# Fitting a nanobody to holo-[acyl-carrier-protein] synthase

A phenylalanine on a helix, with asparagines and an arginine close by in the sequence, marks this site on holo-[acyl-carrier-protein] synthase from *Clostridium botulinum*. The binder is a nanobody. All structures and outcomes here are computed, with nothing measured in a lab.

Target sequence: MIKGIGTDIVEIERIKKAIESNPNFINRFFTEKEIEYFKLRKFNANTISGNFAAKEAVSKALGSGFRGFGLMDIEVLRDELGKPIVNLSDKLYKMFNLDNYNIFISISHSNTDAIAYAIIEVI

Starting nanobody: EVQLVESGGGVVQPGGSLRLSCAASGFDFDTYLMSWVRQAPGKGPEWVSSIMEELDLILYADSVKGRFTISRDNSKNTLYLQMNSLRPEDTALYYCARDLGEGDTNPEDYSSQGTLVTVSS

Predicted starting complex, target first:
């Protein structure tokens, strides 16, 4: 049973501007593991924008947006096949009673935009 | 030259409301992550809320969520903090800041004065 669905679209240029104007942007909103992945991708703006959109999509699928938790509570990584996977903080599991749920994400981009889609499913 | 000037502090009873303002100049206000930070007597700085218009981001500390509202008026280069349901533990000197990571303690990123909020019965 699907519990929630969220989607988000972000202009890649807006992410570039945020990084340029806010030197702490990456360290404030992304986990160490996400930053390690960004380093492997040479901090490609498409990759960063995709992860940002995915965090937003998950927050919408939870039904709240970022209220009482932040972007670091949602970690977006890749498995060995390059498929996006999401890890949530213990805080979010308690806040939304997620012990019996699966969360799936998909990320796509064009030259100008990144889009992410999130589904929360009851196990 | 970056300038940040706070106003709107004062003395209020518990349960009361205040609206703080921060007039900003000398930088591209629209693109920066802007924050409210407070410092209670004898304590270190505590982050309260942040806003970044470019990405439609608004964030609140757990201690103030549901009671405080951050906003900005880009035409006036002004940042606001609407504080409702004030409690004695909200008593502090409030600063606006550009949130530059290392700059949480950088004097250039904070106003030199802040605005004092006192909540007492």
């Amino acid at each position: 049973m699907i519990k929630g669905i969220g989607t988000d679209i972000v202009e890649i240029e807006r992410i570039k501007k945020a990084i340029e104007s806010n030197p702490n942007f990456i360290n404030r909103f992304f986990t160490e593991k996400e930053i390690e992945y960004f380093k492997l991708r040479k901090f490609n703006a498409n990759t960063i924008s995709g992860n940002f959109a995915a965090k937003e999509a998950v927050s919408k699928a939870l039904g709240s947006g970022f209220r009482g938790f932040g972007l670091m509570d949602i970690e977006v990584l890749r498995d060995e096949l390059g498929k996006p996977i999401v890890n949530l903080s213990d805080k979010l599991y308690k806040m939304f009673n997620l012990d019996n749920y699966n969360i799936f994400i998909s990320i796509s981009h064009s030259n100008t935009d990144a889009i992410a889609y999130a589904i929360i499913e009851v196990i | 030259e970056v300038q940040l000037v706070e106003s709107g502090g004062g003395v209020v009873q518990p349960g009361g409301s205040l609206r703080l303002s921060c007039a900003a100049s000398g930088f591209d206000f629209d693109t920066y992550l802007m924050s409210w930070v407070r410092q209670a007597p004898g304590k270190g700085p505590e982050w309260v809320s942040s806003i970044m218009e470019e990405l439609d981001l608004i964030l609140y500390a757990d201690s103030v969520k549901g009671r405080f509202t951050i906003s900005r008026d880009n035409s006036k280069n002004t940042l606001y903090l609407q504080m409702n349901s004030l409690r004695p533990e909200d008593t502090a000197l409030y600063y606006c800041a550009r949130d530059l990571g290392e700059g949480d303690t950088n004097p250039e990123d904070y106003s030199s004065q802040g605005t004092l909020v006192t909540v007492s019965s």

Residues are numbered sequentially along each chain, not by an antibody scheme. Each design is made from the best one so far, called the reference, and compared with it.

## The second binding loop

The starting nanobody has no reliable placement on the target, so its L55 has no assignable contacts. What does L55I, which moves the side chain's branch toward the backbone, do?

The design is predicted to bind worse. Its placement is also uncertain, so contacts cannot explain the loss.

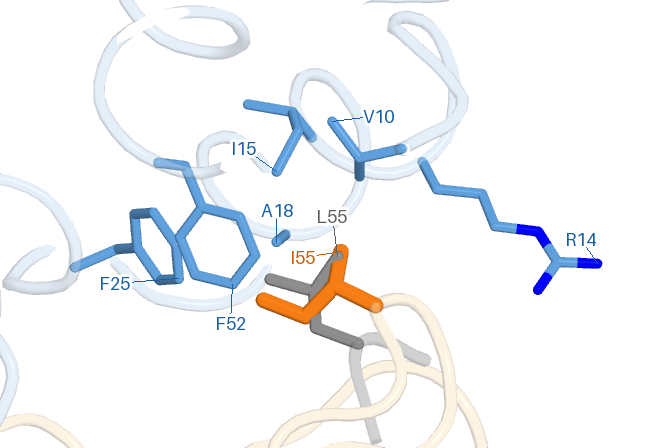
L55I, with the old side chain gray, the new one orange, and target residues V10, R14, I15, A18, F25 and F52 blue. Here and below, any dashes link polar atoms that lie close in one sampled model; the discussion ignores those that don't recur across predictions.

How does L55S, which puts a small hydroxyl group at the same position, compare?

Predicted binding is worse, again without a settled pose. The loss of nonpolar surface may be responsible.

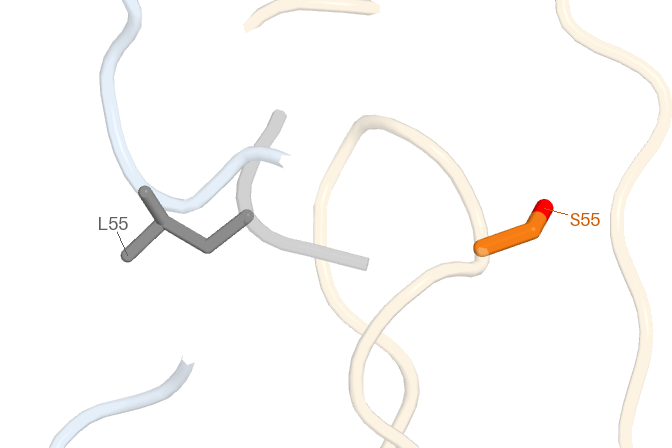
L55S, with the old binder laid onto the new pose.

And L55V, which shortens the side chain but keeps it nonpolar?

It too is predicted to bind worse and remains unplaced, so L55 stays. Together, these substitutions suggest that leucine's shape matters as well as its hydrophobicity.

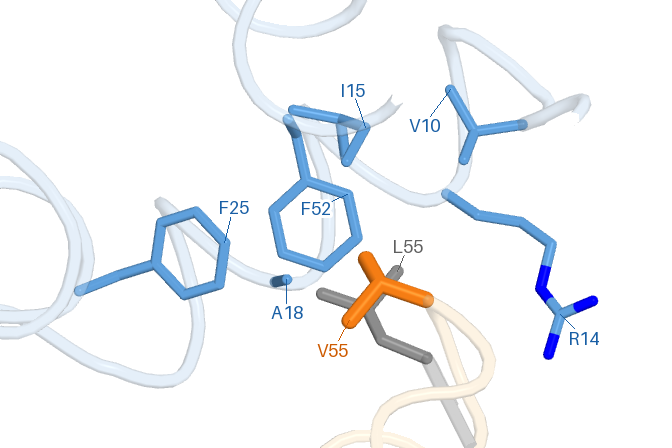
L55V beside target V10, R14, I15, A18, F25 and F52.

## The bases of the third and second loops

Binder D99, early in the third loop, also has no known partner. What follows when D99H exchanges its carboxylate for an imidazole ring?

The model expects worse binding and offers no dependable pose. Either the lost charge or the added bulk could be the cause.

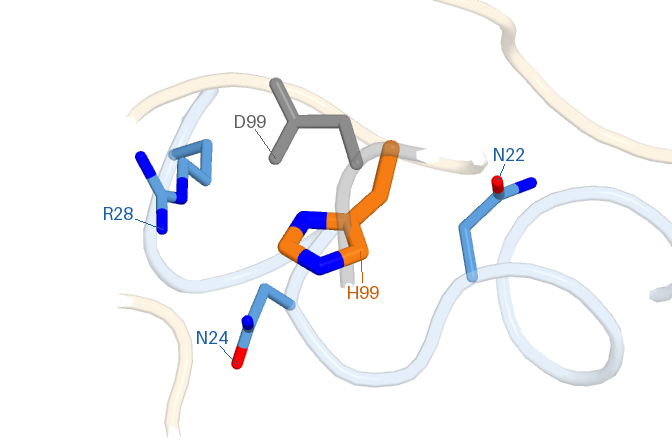
D99H near target N22, N24 and R28.

Binder S50 lies on the strand leading into the second loop, its contacts likewise undefined. How does S50Y fare?

This design is predicted to bind worse. A large ring might crowd its neighbours, but the structure is too uncertain to show it.

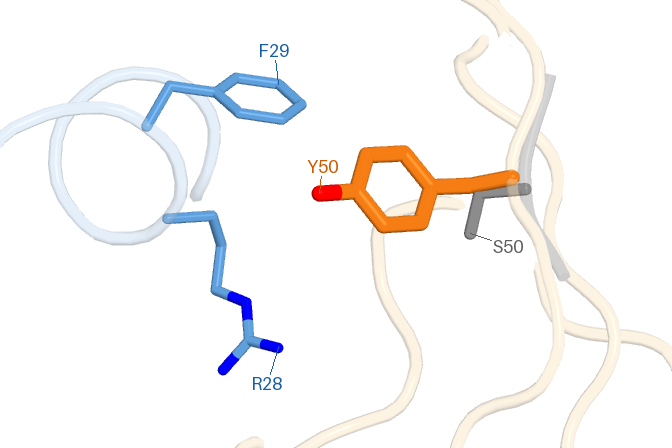
S50Y near target R28 and F29.

Binder M52 sits just beyond, with no established contacts. What comes of M52L, a branched side chain in place of a flexible thioether?

It is predicted to bind better and becomes the reference. The nanobody now takes a credible pose, with L52 resting against target F25. Leucine probably fits the aromatic ring well while giving up less freedom of motion than methionine would.

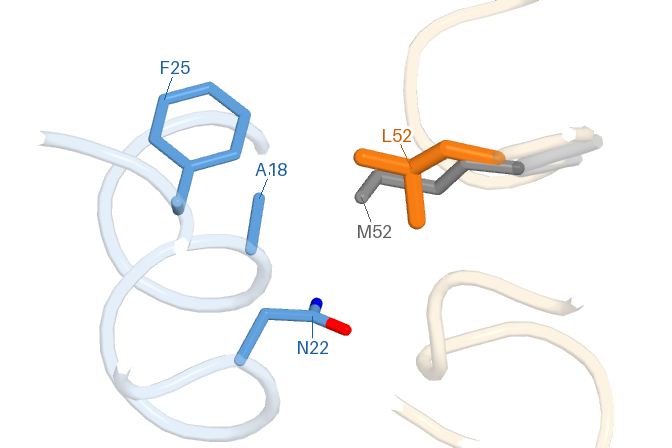
M52L beside target A18, N22 and F25.

## The polar edge

In the first loop, binder T31 hydrogen bonds to target S21 and makes a backbone hydrogen bond with target N22. What is the effect of T31Q?

Predicted binding is far worse, and the nanobody loses its defined placement. Glutamine can also hydrogen bond, but its longer reach probably overshoots a partner that threonine meets at close range.

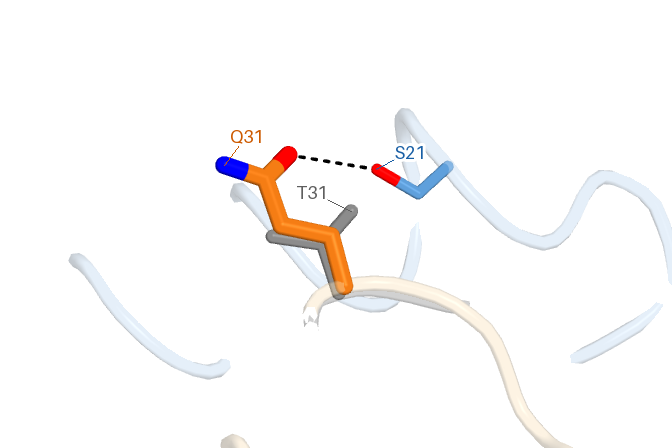
T31Q beside target S21.

Binder D99 only brushes target N22, P23 and N24. How does D99T, neutral and similar in size, turn out?

It is predicted to bind far worse, with no trustworthy pose. Those light contacts do not explain so large a loss. Since histidine also did worse here, the negative charge may matter, perhaps because target R28 is nearby.

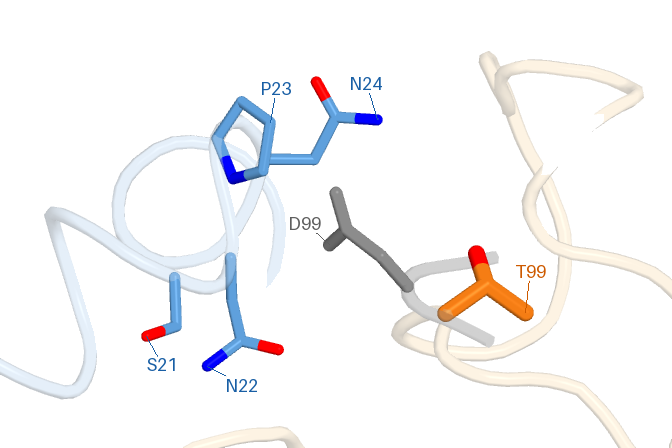
D99T among target S21, N22, P23 and N24.

Further along the third loop, binder D104 grazes target N24. What happens when D104E lengthens the acid by one carbon?

Predicted binding is about the same, and the reference keeps D104. E104 lies against target R28 and forms a salt bridge with it. The cost of ordering and desolvating the longer side chain may cancel that gain.

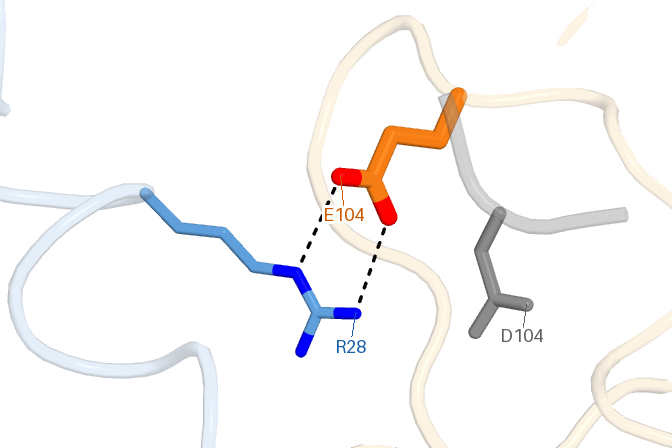
D104E and target R28, with the old binder laid onto the new pose.

## The aromatic patch

Binder L52 contacts target F25. What does L52W, which offers that ring an aromatic partner, do?

The design is predicted to bind far worse and can no longer be placed with confidence. Tryptophan is probably too bulky for the space.

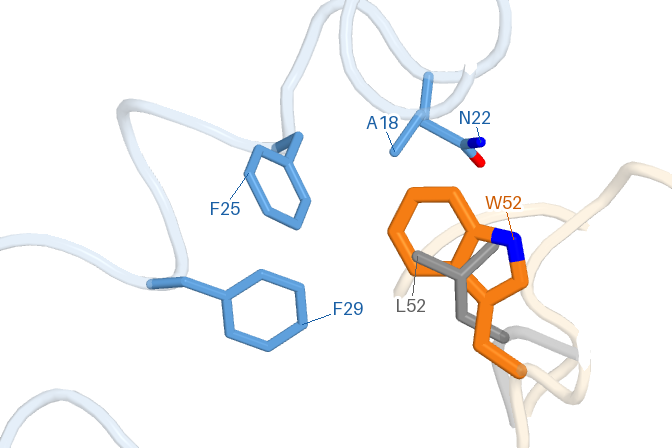
L52W among target A18, N22, F25 and F29.

What about L52F, which brings a smaller ring to the same contact?

Again the prediction is far worse binding, with an uncertain pose, so L52 stays. Leucine has outdone methionine and both aromatics, which suggests a snug space suited to a compact aliphatic group.

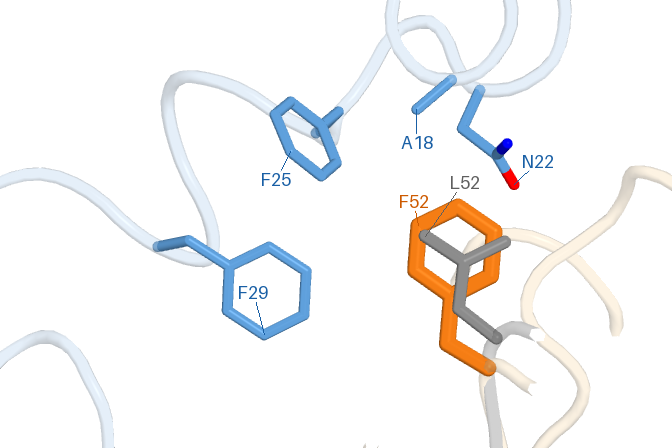
L52F among target A18, N22, F25 and F29.

## The flanks of the site

Binder L100, in the third loop, makes only glancing contact with target R28. How does shortening it through L100V play out?

This design is predicted to bind better and becomes the reference. V100 still only skims R28, but binder D99 gains a hydrogen bond to target N24. The benefit is probably indirect: valine branches close to the backbone and may hold the loop in a shape that suits its neighbour.

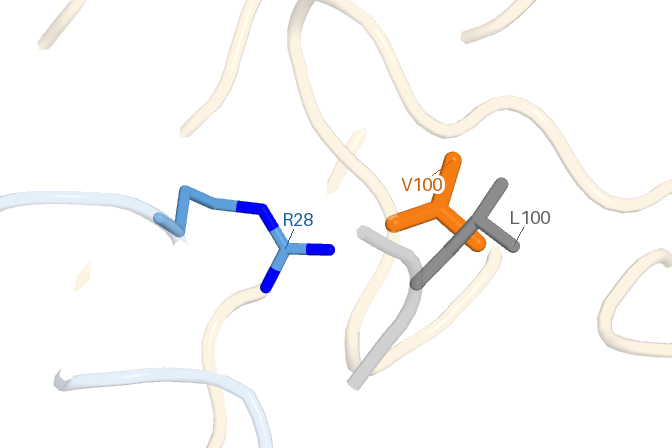
L100V near target R28.

Binder E54 lies against target R14 and K17, forming both a salt bridge and a backbone hydrogen bond with R14. What results from E54I, which makes the position nonpolar?

Predicted binding is better, and I54 joins L52 and V100 in the reference. The salt bridge is gone, while the backbone bond and the packing against both residues remain. Arginine and lysine have long hydrocarbon stems, and isoleucine may cover them without the cost of stripping water from a carboxylate.

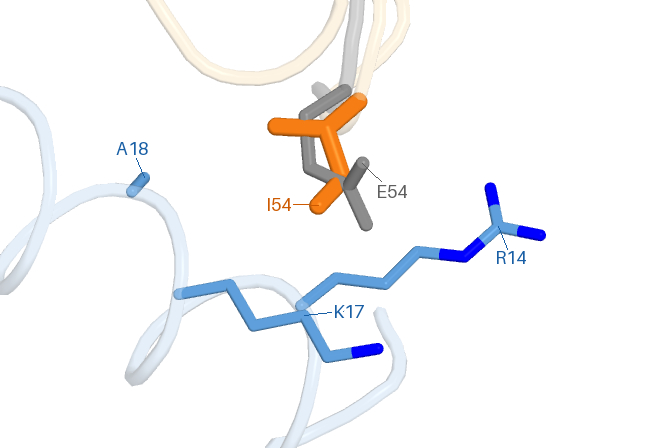
E54I beside target R14, K17 and A18.

With I54 in place, binder V100 still has little contact with target R28. What does restoring leucine through V100L do in this setting?

It is predicted to bind worse, so V100 stays. L100 makes a backbone hydrogen bond with target N24, but binder D99 loses its hydrogen bond to N24 and its backbone bond with R28. Binder L59 also loses its packing against target L71. This supports the idea that position 100 acts by positioning other residues.

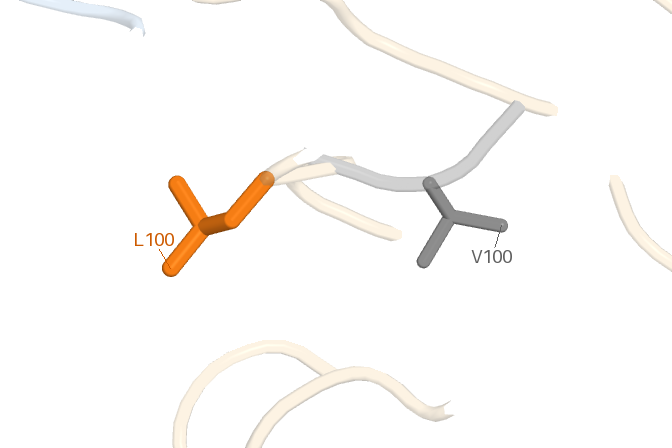
V100L, with the old binder laid onto the new pose.

Binder I58, at the end of the second loop, lightly touches target F66. What does removing one carbon through I58V do?

Predicted binding is essentially unchanged, and the reference keeps I58. V58 touches F66 just as lightly, so the extra carbon probably contributes little.

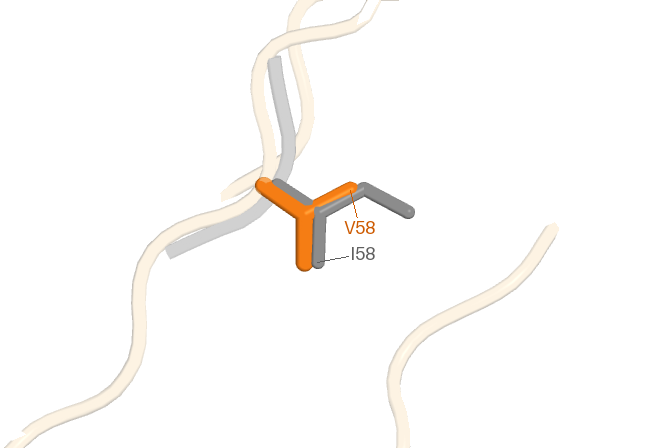
A close view of I58V.

## The whole interface

The best design is M52L/E54I/L100V. It is predicted to bind far better than the starting nanobody, with a confidently modelled interface.

Final sequence: EVQLVESGGGVVQPGGSLRLSCAASGFDFDTYLMSWVRQAPGKGPEWVSSILEILDLILYADSVKGRFTISRDNSKNTLYLQMNSLRPEDTALYYCARDVGEGDTNPEDYSSQGTLVTVSS

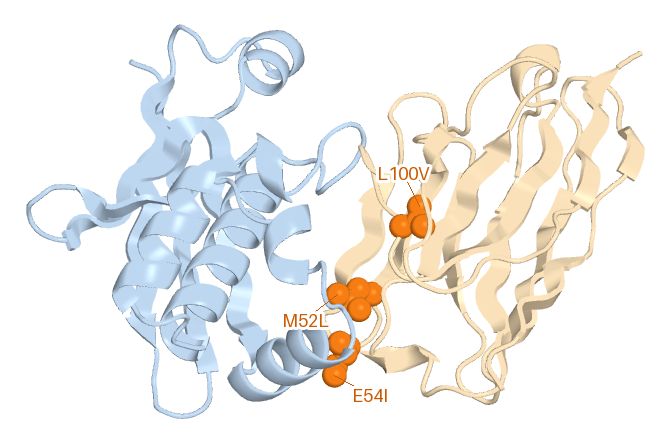
The final complex, with the target pale blue, the binder pale orange, and the M52L/E54I/L100V side chains as orange spheres.

The predictions favor a core of binder leucines against the target's nonpolar surface. L52 meets target F25, while L57 and L59 both cover target F29, F66 and L71. Binder L55 nestles among target R14, I15, A18, F25 and F52, which may explain why isoleucine, valine and serine all did worse, though they were tried before a clear pose emerged.

Around this core, the predictions favor short polar side chains at binder positions 31 and 99. T31 bonds to target S21 and N22, and D99 hydrogen bonds to target N24 and forms a salt bridge with R28. Binder D104 also pairs with R28, and binder E108 bonds to N24. On the flanks, the preferred choices are isoleucine at 54, against target R14 and K17, and valine at 100. Positions 58 and 104 tolerate the conservative substitutions tried.

By these predictions, a binder should avoid aromatics at 50 and 52, the longer glutamine at 31, and loss of the acid at 99.